Substitutions in a minibinder against Pseudomonas FagA

The target is the FagA protein from Pseudomonas, and the sequence used here may be one domain of it. The binder is an 83-residue miniprotein.

Target sequence: MRPRLDEPQACSDWRWLGQRIRCALAADDPRQLMRFLDDGHELVVHHGLPAWRIFEGSFQLLLDSATDCALPWHWRCLCLDHAYLPLQALRPLARDPLRRQRLLGLQRRLATLRLAPSLSFIEPEEGHTA

Starting binder: NINFSGSLSFEEFLEVVKKEGSLKVFLELLFDNKIGGLSMDEIAEKFKDYLPEESMEEFLSYFPEEDREDVKKIIENLLKRLQ

The predicted pose of the binder on its target:
């Protein structure tokens, strides 16, 4: 049975994991993306943090990661593939016209996003084995 | 303390990072726009100029062994912006 994290620690851990995602520090471990999103839900459910702020913040972080050409292409694509999840979490919260308009704007941004190619380094060309 | 007043110069940022030896502090300062209002491209230029004076290995030595690969990845990704 895992103990509940203290509210400041849980928020700090969530921000830390977000920073690791934003920097592609473990680009070979896509499970970090679901961990990040799950941690955000836990902040809302167990710690009472403002749901809209957490979910829109998660969306913005994933979109910022996807559009950063300094990150590996495969990681950017994974971030983009997960960006719909925080939008989905915002839908039941959009009960007033202002929030509905905001959500439509975010959905439009995602639907129209086109990624520029990632920047590359010169790669070794010889002697490569799997 | 760096977070209470505003922006740091790049040199002040380096001093704090070296003193703290912490990946968390490194990322917080880098991504919370604490470095003199510099864009990521400008920060990359500063690292490019700085690293010939202090090697990557020497810079990484300020961090615990478990953090060094991550710090290296962050700097390498920054330097991509200049190519």

The site on the target has a helical part, with Ser12, Trp16, Gln19, Arg22 and Cys23, and a loop part, with Leu25, Asp68, Ala70, Leu71, Pro72, Leu119 and Phe121. The starting binder faces it mainly with helices 2 and 5. All structures and binding changes here are computed by a model that judges predicted interfaces, and none is measured. Each candidate is built on, and compared with, the current lead, which at first is the starting binder.

Candidate 1. The binder substitutions are lysine 24 to arginine, leucine 27 to tyrosine, aspartate 32 to glutamate and arginine 81 to glutamine, and the predicted effect is strongly negative. In the lead, Lys24 hydrogen-bonds to target Ser12 and lies against Trp16, Leu27 meets Trp16 and Gln19, and Arg81 forms a salt bridge with Asp68. Asp32 only grazes target Arg15. The model cannot place this candidate reliably, so its new contacts are unknown. Tyrosine may crowd the space beside Trp16, and neutral glutamine cannot keep the salt bridge.

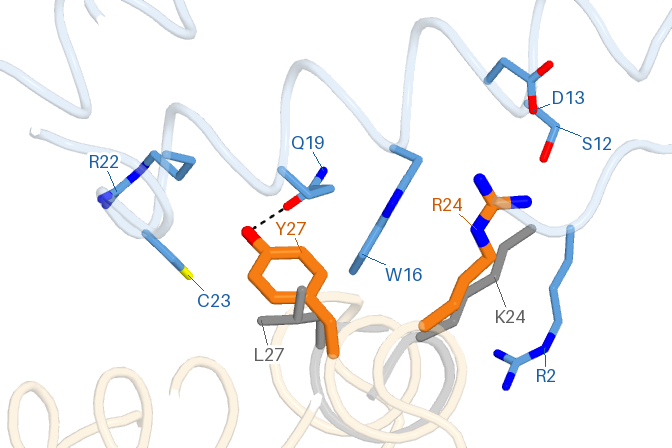
Binder leucine 27 to tyrosine and lysine 24 to arginine near target Ser12, Trp16 and Gln19, with old side chains gray, new ones orange and target residues blue. The close-ups each come from a single predicted structure, whose polar contacts are dashed; some don't hold up in repeat predictions, and the text doesn't count them.

Candidate 2. Changing binder leucine 23 to glutamate, lysine 24 to tyrosine, aspartate 70 to threonine and glutamine 83 to alanine has a large negative predicted effect. Leu23 and Lys24 both cover target Trp16 in the lead, while Asp70 pairs with Arg20 and touches Leu25. Gln83 hardly reaches Phe121. No dependable binding arrangement emerges. A charge and a rigid ring replacing two aliphatic neighbours of the tryptophan are plausible causes, though neither is tested alone.

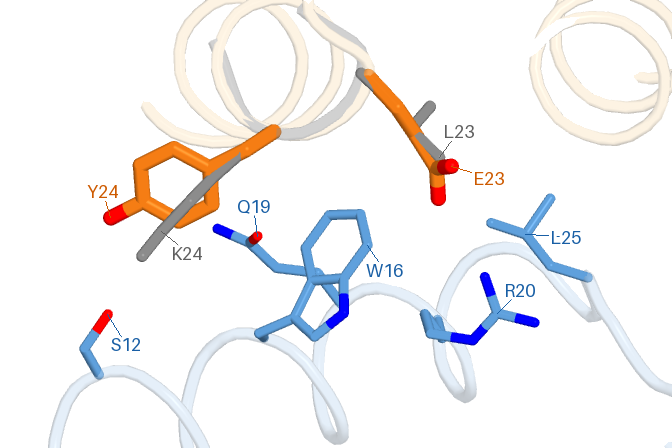
Binder lysine 24 to tyrosine and leucine 23 to glutamate, overlaid on the earlier design's pose, near target Ser12, Trp16 and Arg20.

Candidate 3. With binder lysine 24 to tyrosine, glutamate 28 to aspartate and lysine 80 to arginine, the predicted effect is strongly negative. In the lead, Glu28 just brushes target Gln19 and Lys80 rests on Phe121. The candidate's placement is uncertain. Lysine suits position 24 in principle because its carbon chain can lie along Trp16 while its amine reaches Ser12, a combination that tyrosine may be too stiff to copy.

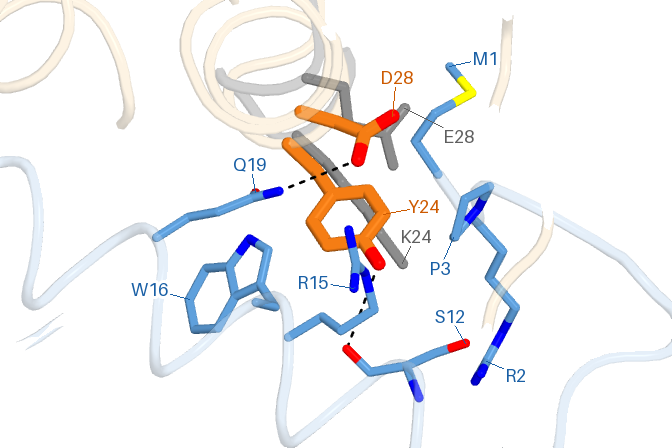
Binder lysine 24 to tyrosine and glutamate 28 to aspartate near target Ser12, Arg15, Trp16 and Gln19.

Candidate 4. Binder lysine 24 to glutamate, lysine 46 to serine, aspartate 70 to glutamate and isoleucine 74 to leucine together give a sharply negative predicted effect. Lys46 has no lasting target contact, but Ile74 sits against target Cys23 and Leu25, and Asp70 holds the salt bridge to Arg20. Again the complex is poorly defined. Reversing the charge at position 24, near target Asp13, could be repulsive, and the reshaped helix 5 side chains may also contribute.

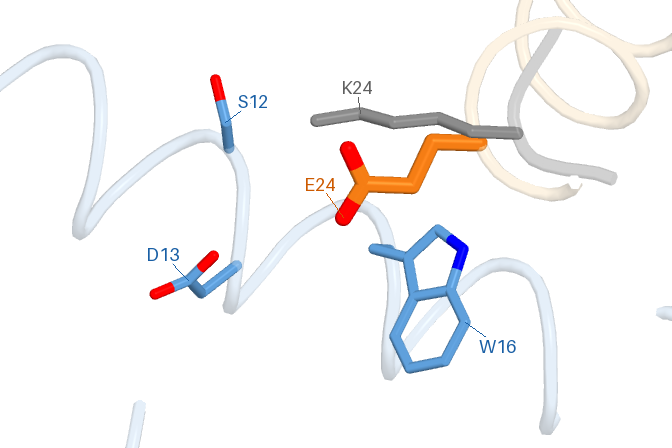
Binder lysine 24 to glutamate near target Ser12, Asp13 and Trp16.

Candidate 5. For binder phenylalanine 31 to histidine with lysine 80 to arginine, the predicted effect is negative. The lead sets Phe31 against target Cys23 and Lys80 against Phe121, whereas the candidate has no trustworthy docked position. A polar imidazole may be a poor partner for the largely nonpolar cysteine, but its share cannot be separated from the arginine's.

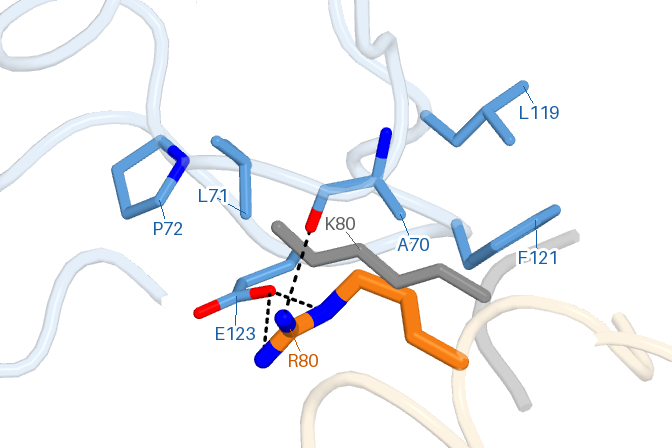
Binder lysine 80 to arginine near target Ala70, Pro72, Leu119 and Phe121.

Candidate 6. Binder leucine 27 to tyrosine and aspartate 32 to tryptophan have a strongly negative predicted effect. The model finds no convincing fit to replace the contacts of Leu27 with target Trp16 and Gln19. Since Asp32 is peripheral, crowding at position 27 is the simpler inference, although a large tryptophan could interfere too.

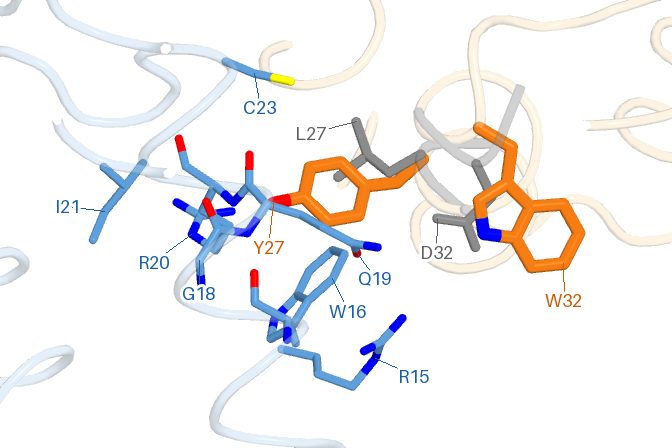
Binder leucine 27 to tyrosine and aspartate 32 to tryptophan, superimposed on the earlier design's pose, near target Arg15, Trp16 and Gln19.

Candidate 7. Binder leucine 23 to isoleucine and glutamate 28 to isoleucine give a negative predicted effect. In the lead, Leu23 leans on target Trp16 and Glu28 skims Gln19, but the candidate's orientation is unresolved. Isoleucine branches close to the backbone and fits helices less readily than either original residue, so added hydrophobicity may come at a cost in shape.

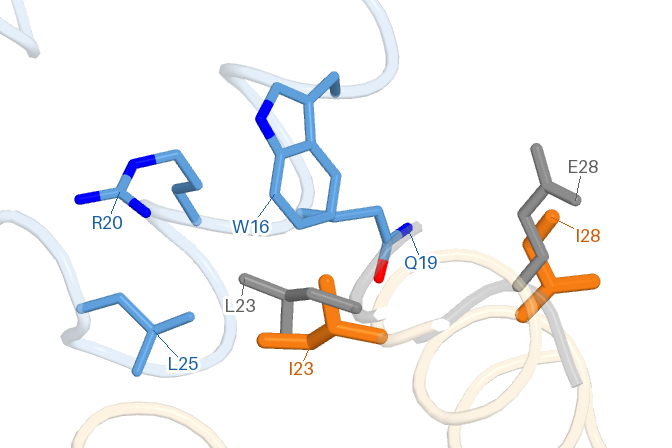
Binder leucine 23 to isoleucine and glutamate 28 to isoleucine near target Trp16, Gln19 and Arg20.

Candidate 8. The substitutions are binder phenylalanine 31 to leucine and glutamate 76 to lysine, and the predicted effect is strongly positive. Where Phe31 meets only target Cys23, Leu31 nestles against Gln19, Arg22 and Cys23, and binder Leu27 now reaches Cys23 as well. The smaller, more adaptable side chain probably lets helix 2 seat more closely. Position 76 has no persistent target contact in either form, though its charge reversal may still matter. Both substitutions carry forward in the new lead.

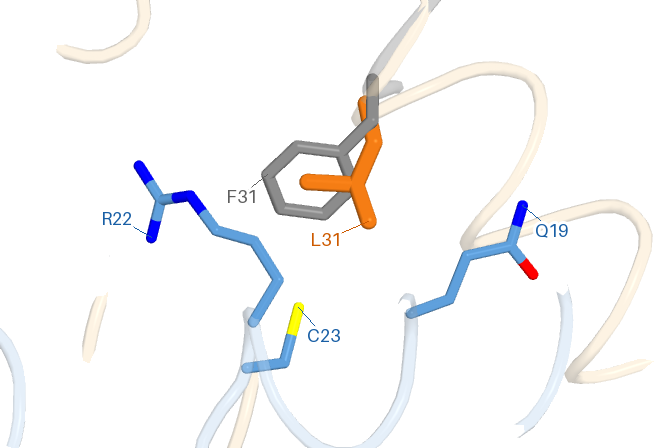
Binder phenylalanine 31 to leucine beside target Gln19, Arg22 and Cys23.

Candidate 9. On changing binder leucine 27 to asparagine, lysine 76 to methionine and lysine 80 to histidine, the predicted effect is heavily negative. Leu27 in the current lead spans target Trp16, Gln19 and Cys23, while Lys80 only brushes Ala70 and Leu119 and Lys76 stays clear. No reliable complex is predicted. A short, polar asparagine probably cannot fill the leucine's nonpolar place, making it the likeliest cause.

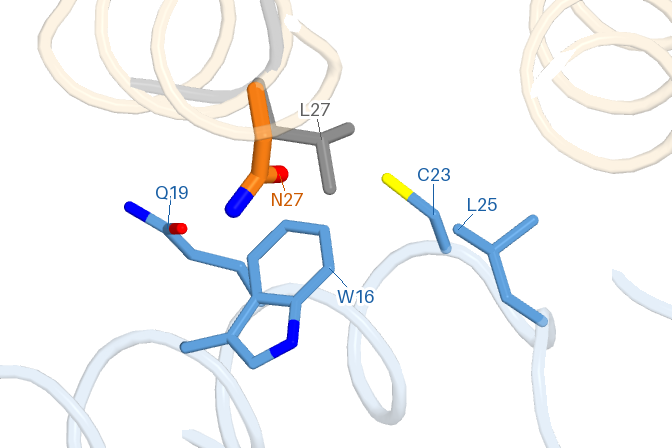
Binder leucine 27 to asparagine, overlaid on the earlier design's pose, near target Trp16, Gln19 and Cys23.

Candidate 10. Binder leucine 23 to glutamine and glutamine 83 to methionine have an essentially neutral predicted effect. Gln23 keeps the contact with target Trp16 and adds a hydrogen bond to Arg20. At the binder's C-terminus, Met83 still touches Phe121 but lacks the hydrogen bond that Gln83 makes to the target's Ser120 backbone. The gain and loss may cancel, or both may be minor. The current lead stays.

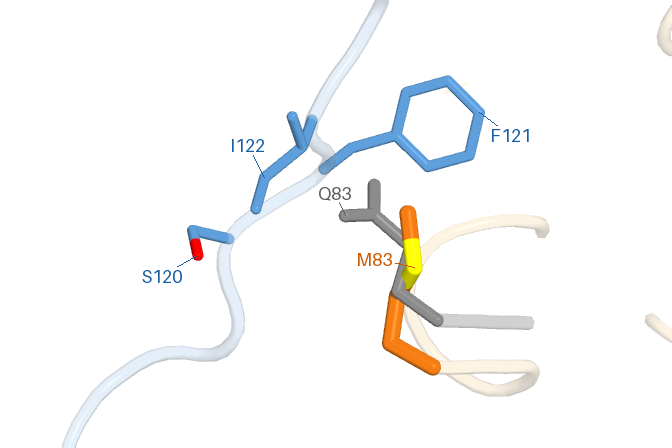
Binder glutamine 83 to methionine beside target Ser120, Phe121 and Ile122.

Candidate 11. For binder leucine 23 to glutamine, lysine 80 to arginine and glutamine 83 to lysine, the predicted effect is negative. Gln23 behaves as in candidate 10. Arg80 engages more than Lys80 does, lying against target Ala70 and Phe121 and hydrogen-bonding to the Ala70 backbone, but Lys83 loses hold of Ser120 and Phe121. The comparison with candidate 10 points to positions 80 and 83, and shows that an extra hydrogen bond need not improve a design overall.

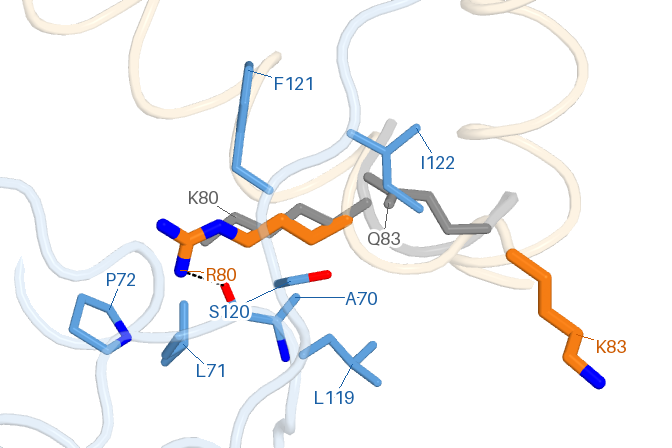
Binder lysine 80 to arginine and glutamine 83 to lysine near target Ala70, Ser120 and Phe121.

Candidate 12. Binder aspartate 41 to glutamate, methionine 56 to isoleucine and isoleucine 74 to valine produce a positive predicted effect. Val74 keeps target Leu25 but no longer reaches Cys23. The salt bridge from binder Asp70 to target Arg20 also goes, as does the packing of Gln83 on Phe121. These losses do not explain the gain. Positions 41 and 56, in helices 3 and 4, make no steady contact and might act through the binder's fold. All three substitutions enter the current lead.

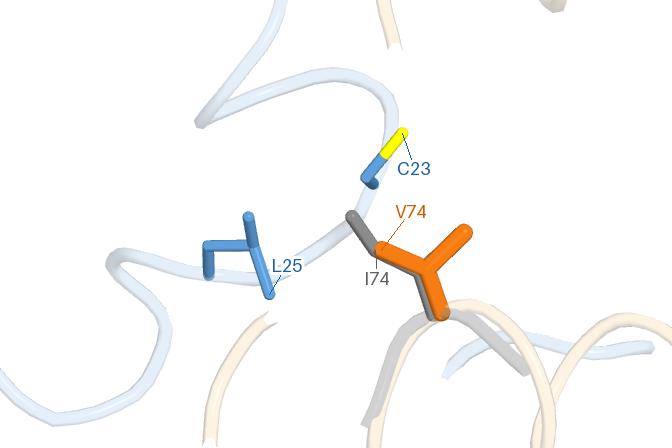
Binder isoleucine 74 to valine beside target Cys23 and Leu25.

Candidate 13. With binder aspartate 49 to glutamate, glutamate 53 to lysine, proline 64 to lysine and leucine 82 to valine, the predicted effect is positive. None of these positions holds a target contact before or after, yet binder Val74 now touches target Cys23 and Gln83 returns to Phe121. An indirect adjustment of helix 5 or the shift in overall charge could be responsible, and no single substitution can be credited. This candidate becomes the current lead.

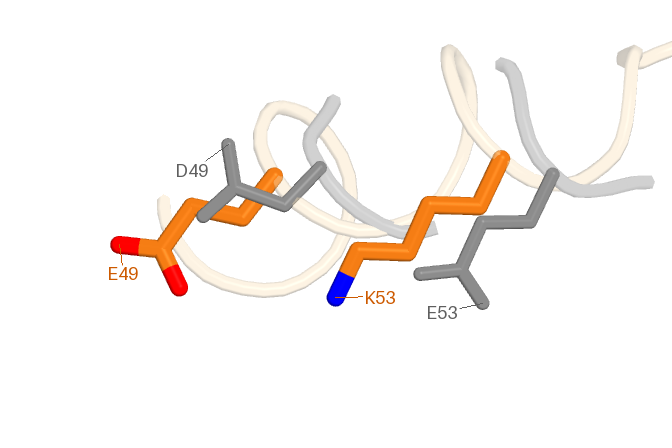
Binder glutamate 53 to lysine and aspartate 49 to glutamate, with no target residue near enough to draw.

Candidate 14. Binder leucine 23 to tyrosine, aspartate 70 to phenylalanine, lysine 80 to isoleucine and glutamine 83 to leucine have a large negative predicted effect. In the lead, Leu23 meets target Trp16 and Leu25, Asp70 also meets Leu25, Lys80 lies on Ala70 and Leu119, and Gln83 on Phe121. Although these partners are nonpolar, the more hydrophobic candidate finds no well-defined position. Two new aromatic rings near Leu25 may be too bulky.

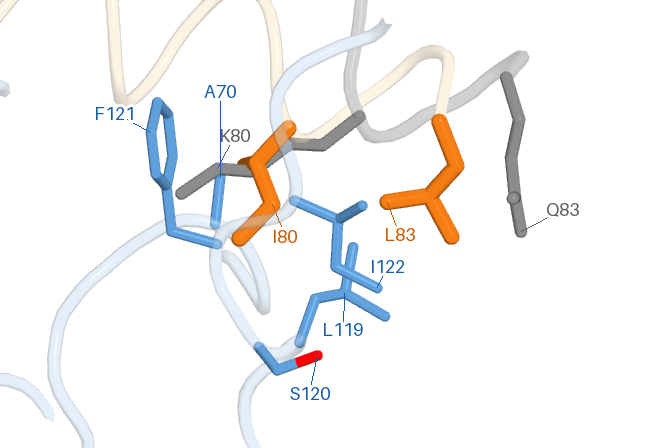
Binder lysine 80 to isoleucine and glutamine 83 to leucine near target Ala70, Leu119 and Phe121.

Candidate 15. The binder takes valine 74 to glycine, lysine 80 to arginine, arginine 81 to proline and glutamine 83 to alanine, with a strongly negative predicted effect. The lead's Arg81 pairs with target Asp68 and touches Ala70, despite the nearby like charge of Arg22. The candidate cannot be docked with confidence. Proline removes that salt bridge, glycine removes the side chain facing target Cys23 and Leu25, and both are likely to weaken helix 5.

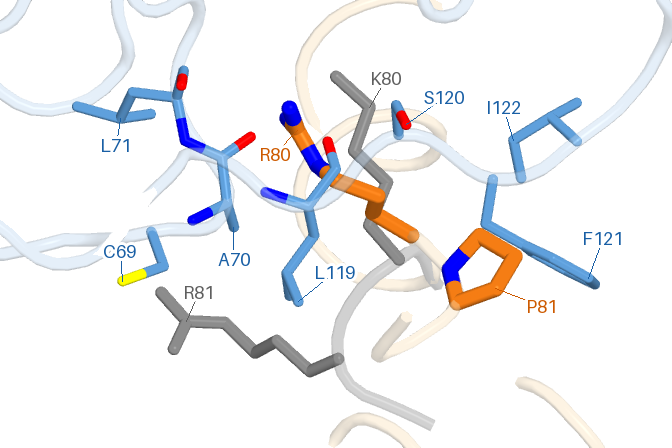
Binder lysine 80 to arginine and arginine 81 to proline, superimposed on the earlier design's pose, near target Ala70, Leu119 and Phe121.

Candidate 16. For binder leucine 27 to isoleucine, leucine 31 to tyrosine and glutamine 83 to glutamate, the predicted effect is strongly negative. Ile27 retains target Trp16 and Gln19 and adds Cys23, but Tyr31 keeps only Arg22 and Cys23, losing Gln19, and Glu83 merely grazes Ser120 and Phe121. Elsewhere, binder Leu23 parts from target Leu25, Val74 from Cys23 and Lys80 from Ala70. Such scattered losses suggest that the whole binder shifts, perhaps pushed by the ring at position 31.

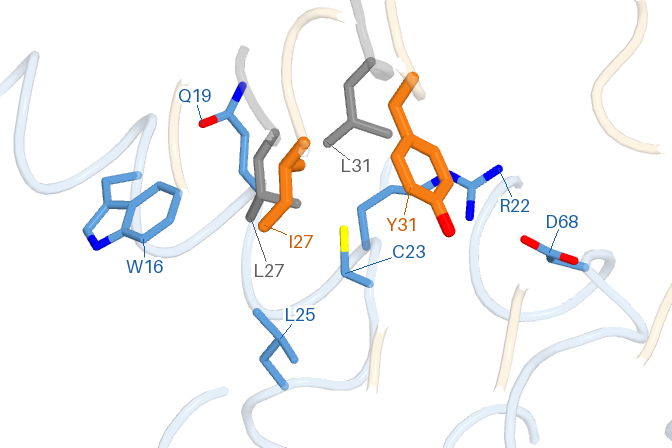
Binder leucine 27 to isoleucine and leucine 31 to tyrosine near target Trp16, Gln19, Arg22 and Cys23.

The best design overall is candidate 13, which combines its own substitutions with those of candidates 8 and 12. Its interface is predicted with confidence, and its predicted binding is far better than that of the starting binder.

Final binder: NINFSGSLSFEEFLEVVKKEGSLKVFLELLLDNKIGGLSMEEIAEKFKEYLPKESIEEFLSYFKEEDREDVKKVIKNLLKRVQ

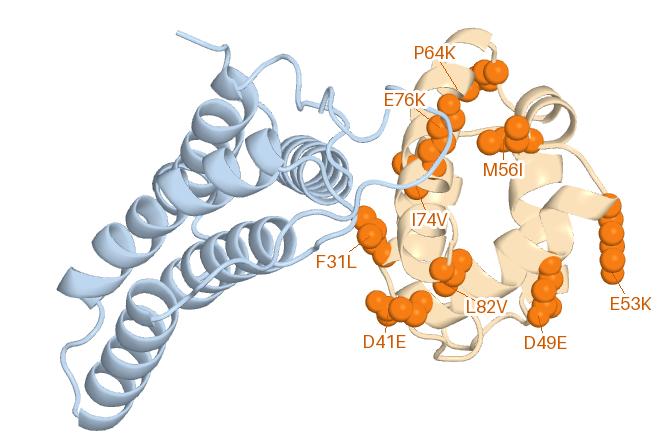
The final complex, with the target pale blue, the binder pale orange and side chains that differ from the start as orange spheres.

On binder helix 2, the predictions favor medium-sized aliphatic side chains: Leu23 against target Trp16 and Leu25, Leu27 against Trp16 and Gln19, and Leu31 against Gln19, Arg22 and Cys23. Glutamine appears tolerable at position 23. They also favor keeping Lys24, which combines packing on Trp16 with a hydrogen bond to Ser12.

On helix 5, the favored design has a compact nonpolar Val74 facing target Cys23 and Leu25, with binder Asp70 and Lys73 also against Leu25. Lys80 lies along target Ala70 and Leu119, Arg81 supplies a positive charge for Asp68, and the uncharged Gln83 just beyond the helix rests on Phe121. The salt bridge to target Arg20 appears dispensable, and substitutions away from the interface are worth exploring.

The predictions disfavor candidates with aromatic rings introduced at binder positions 23, 24, 27 or 31, a short polar residue at 27, replacements for Lys80 or Arg81, a charge at 83, or glycine and proline in helix 5. Because every candidate changes several residues, these preferences are inferences from combinations.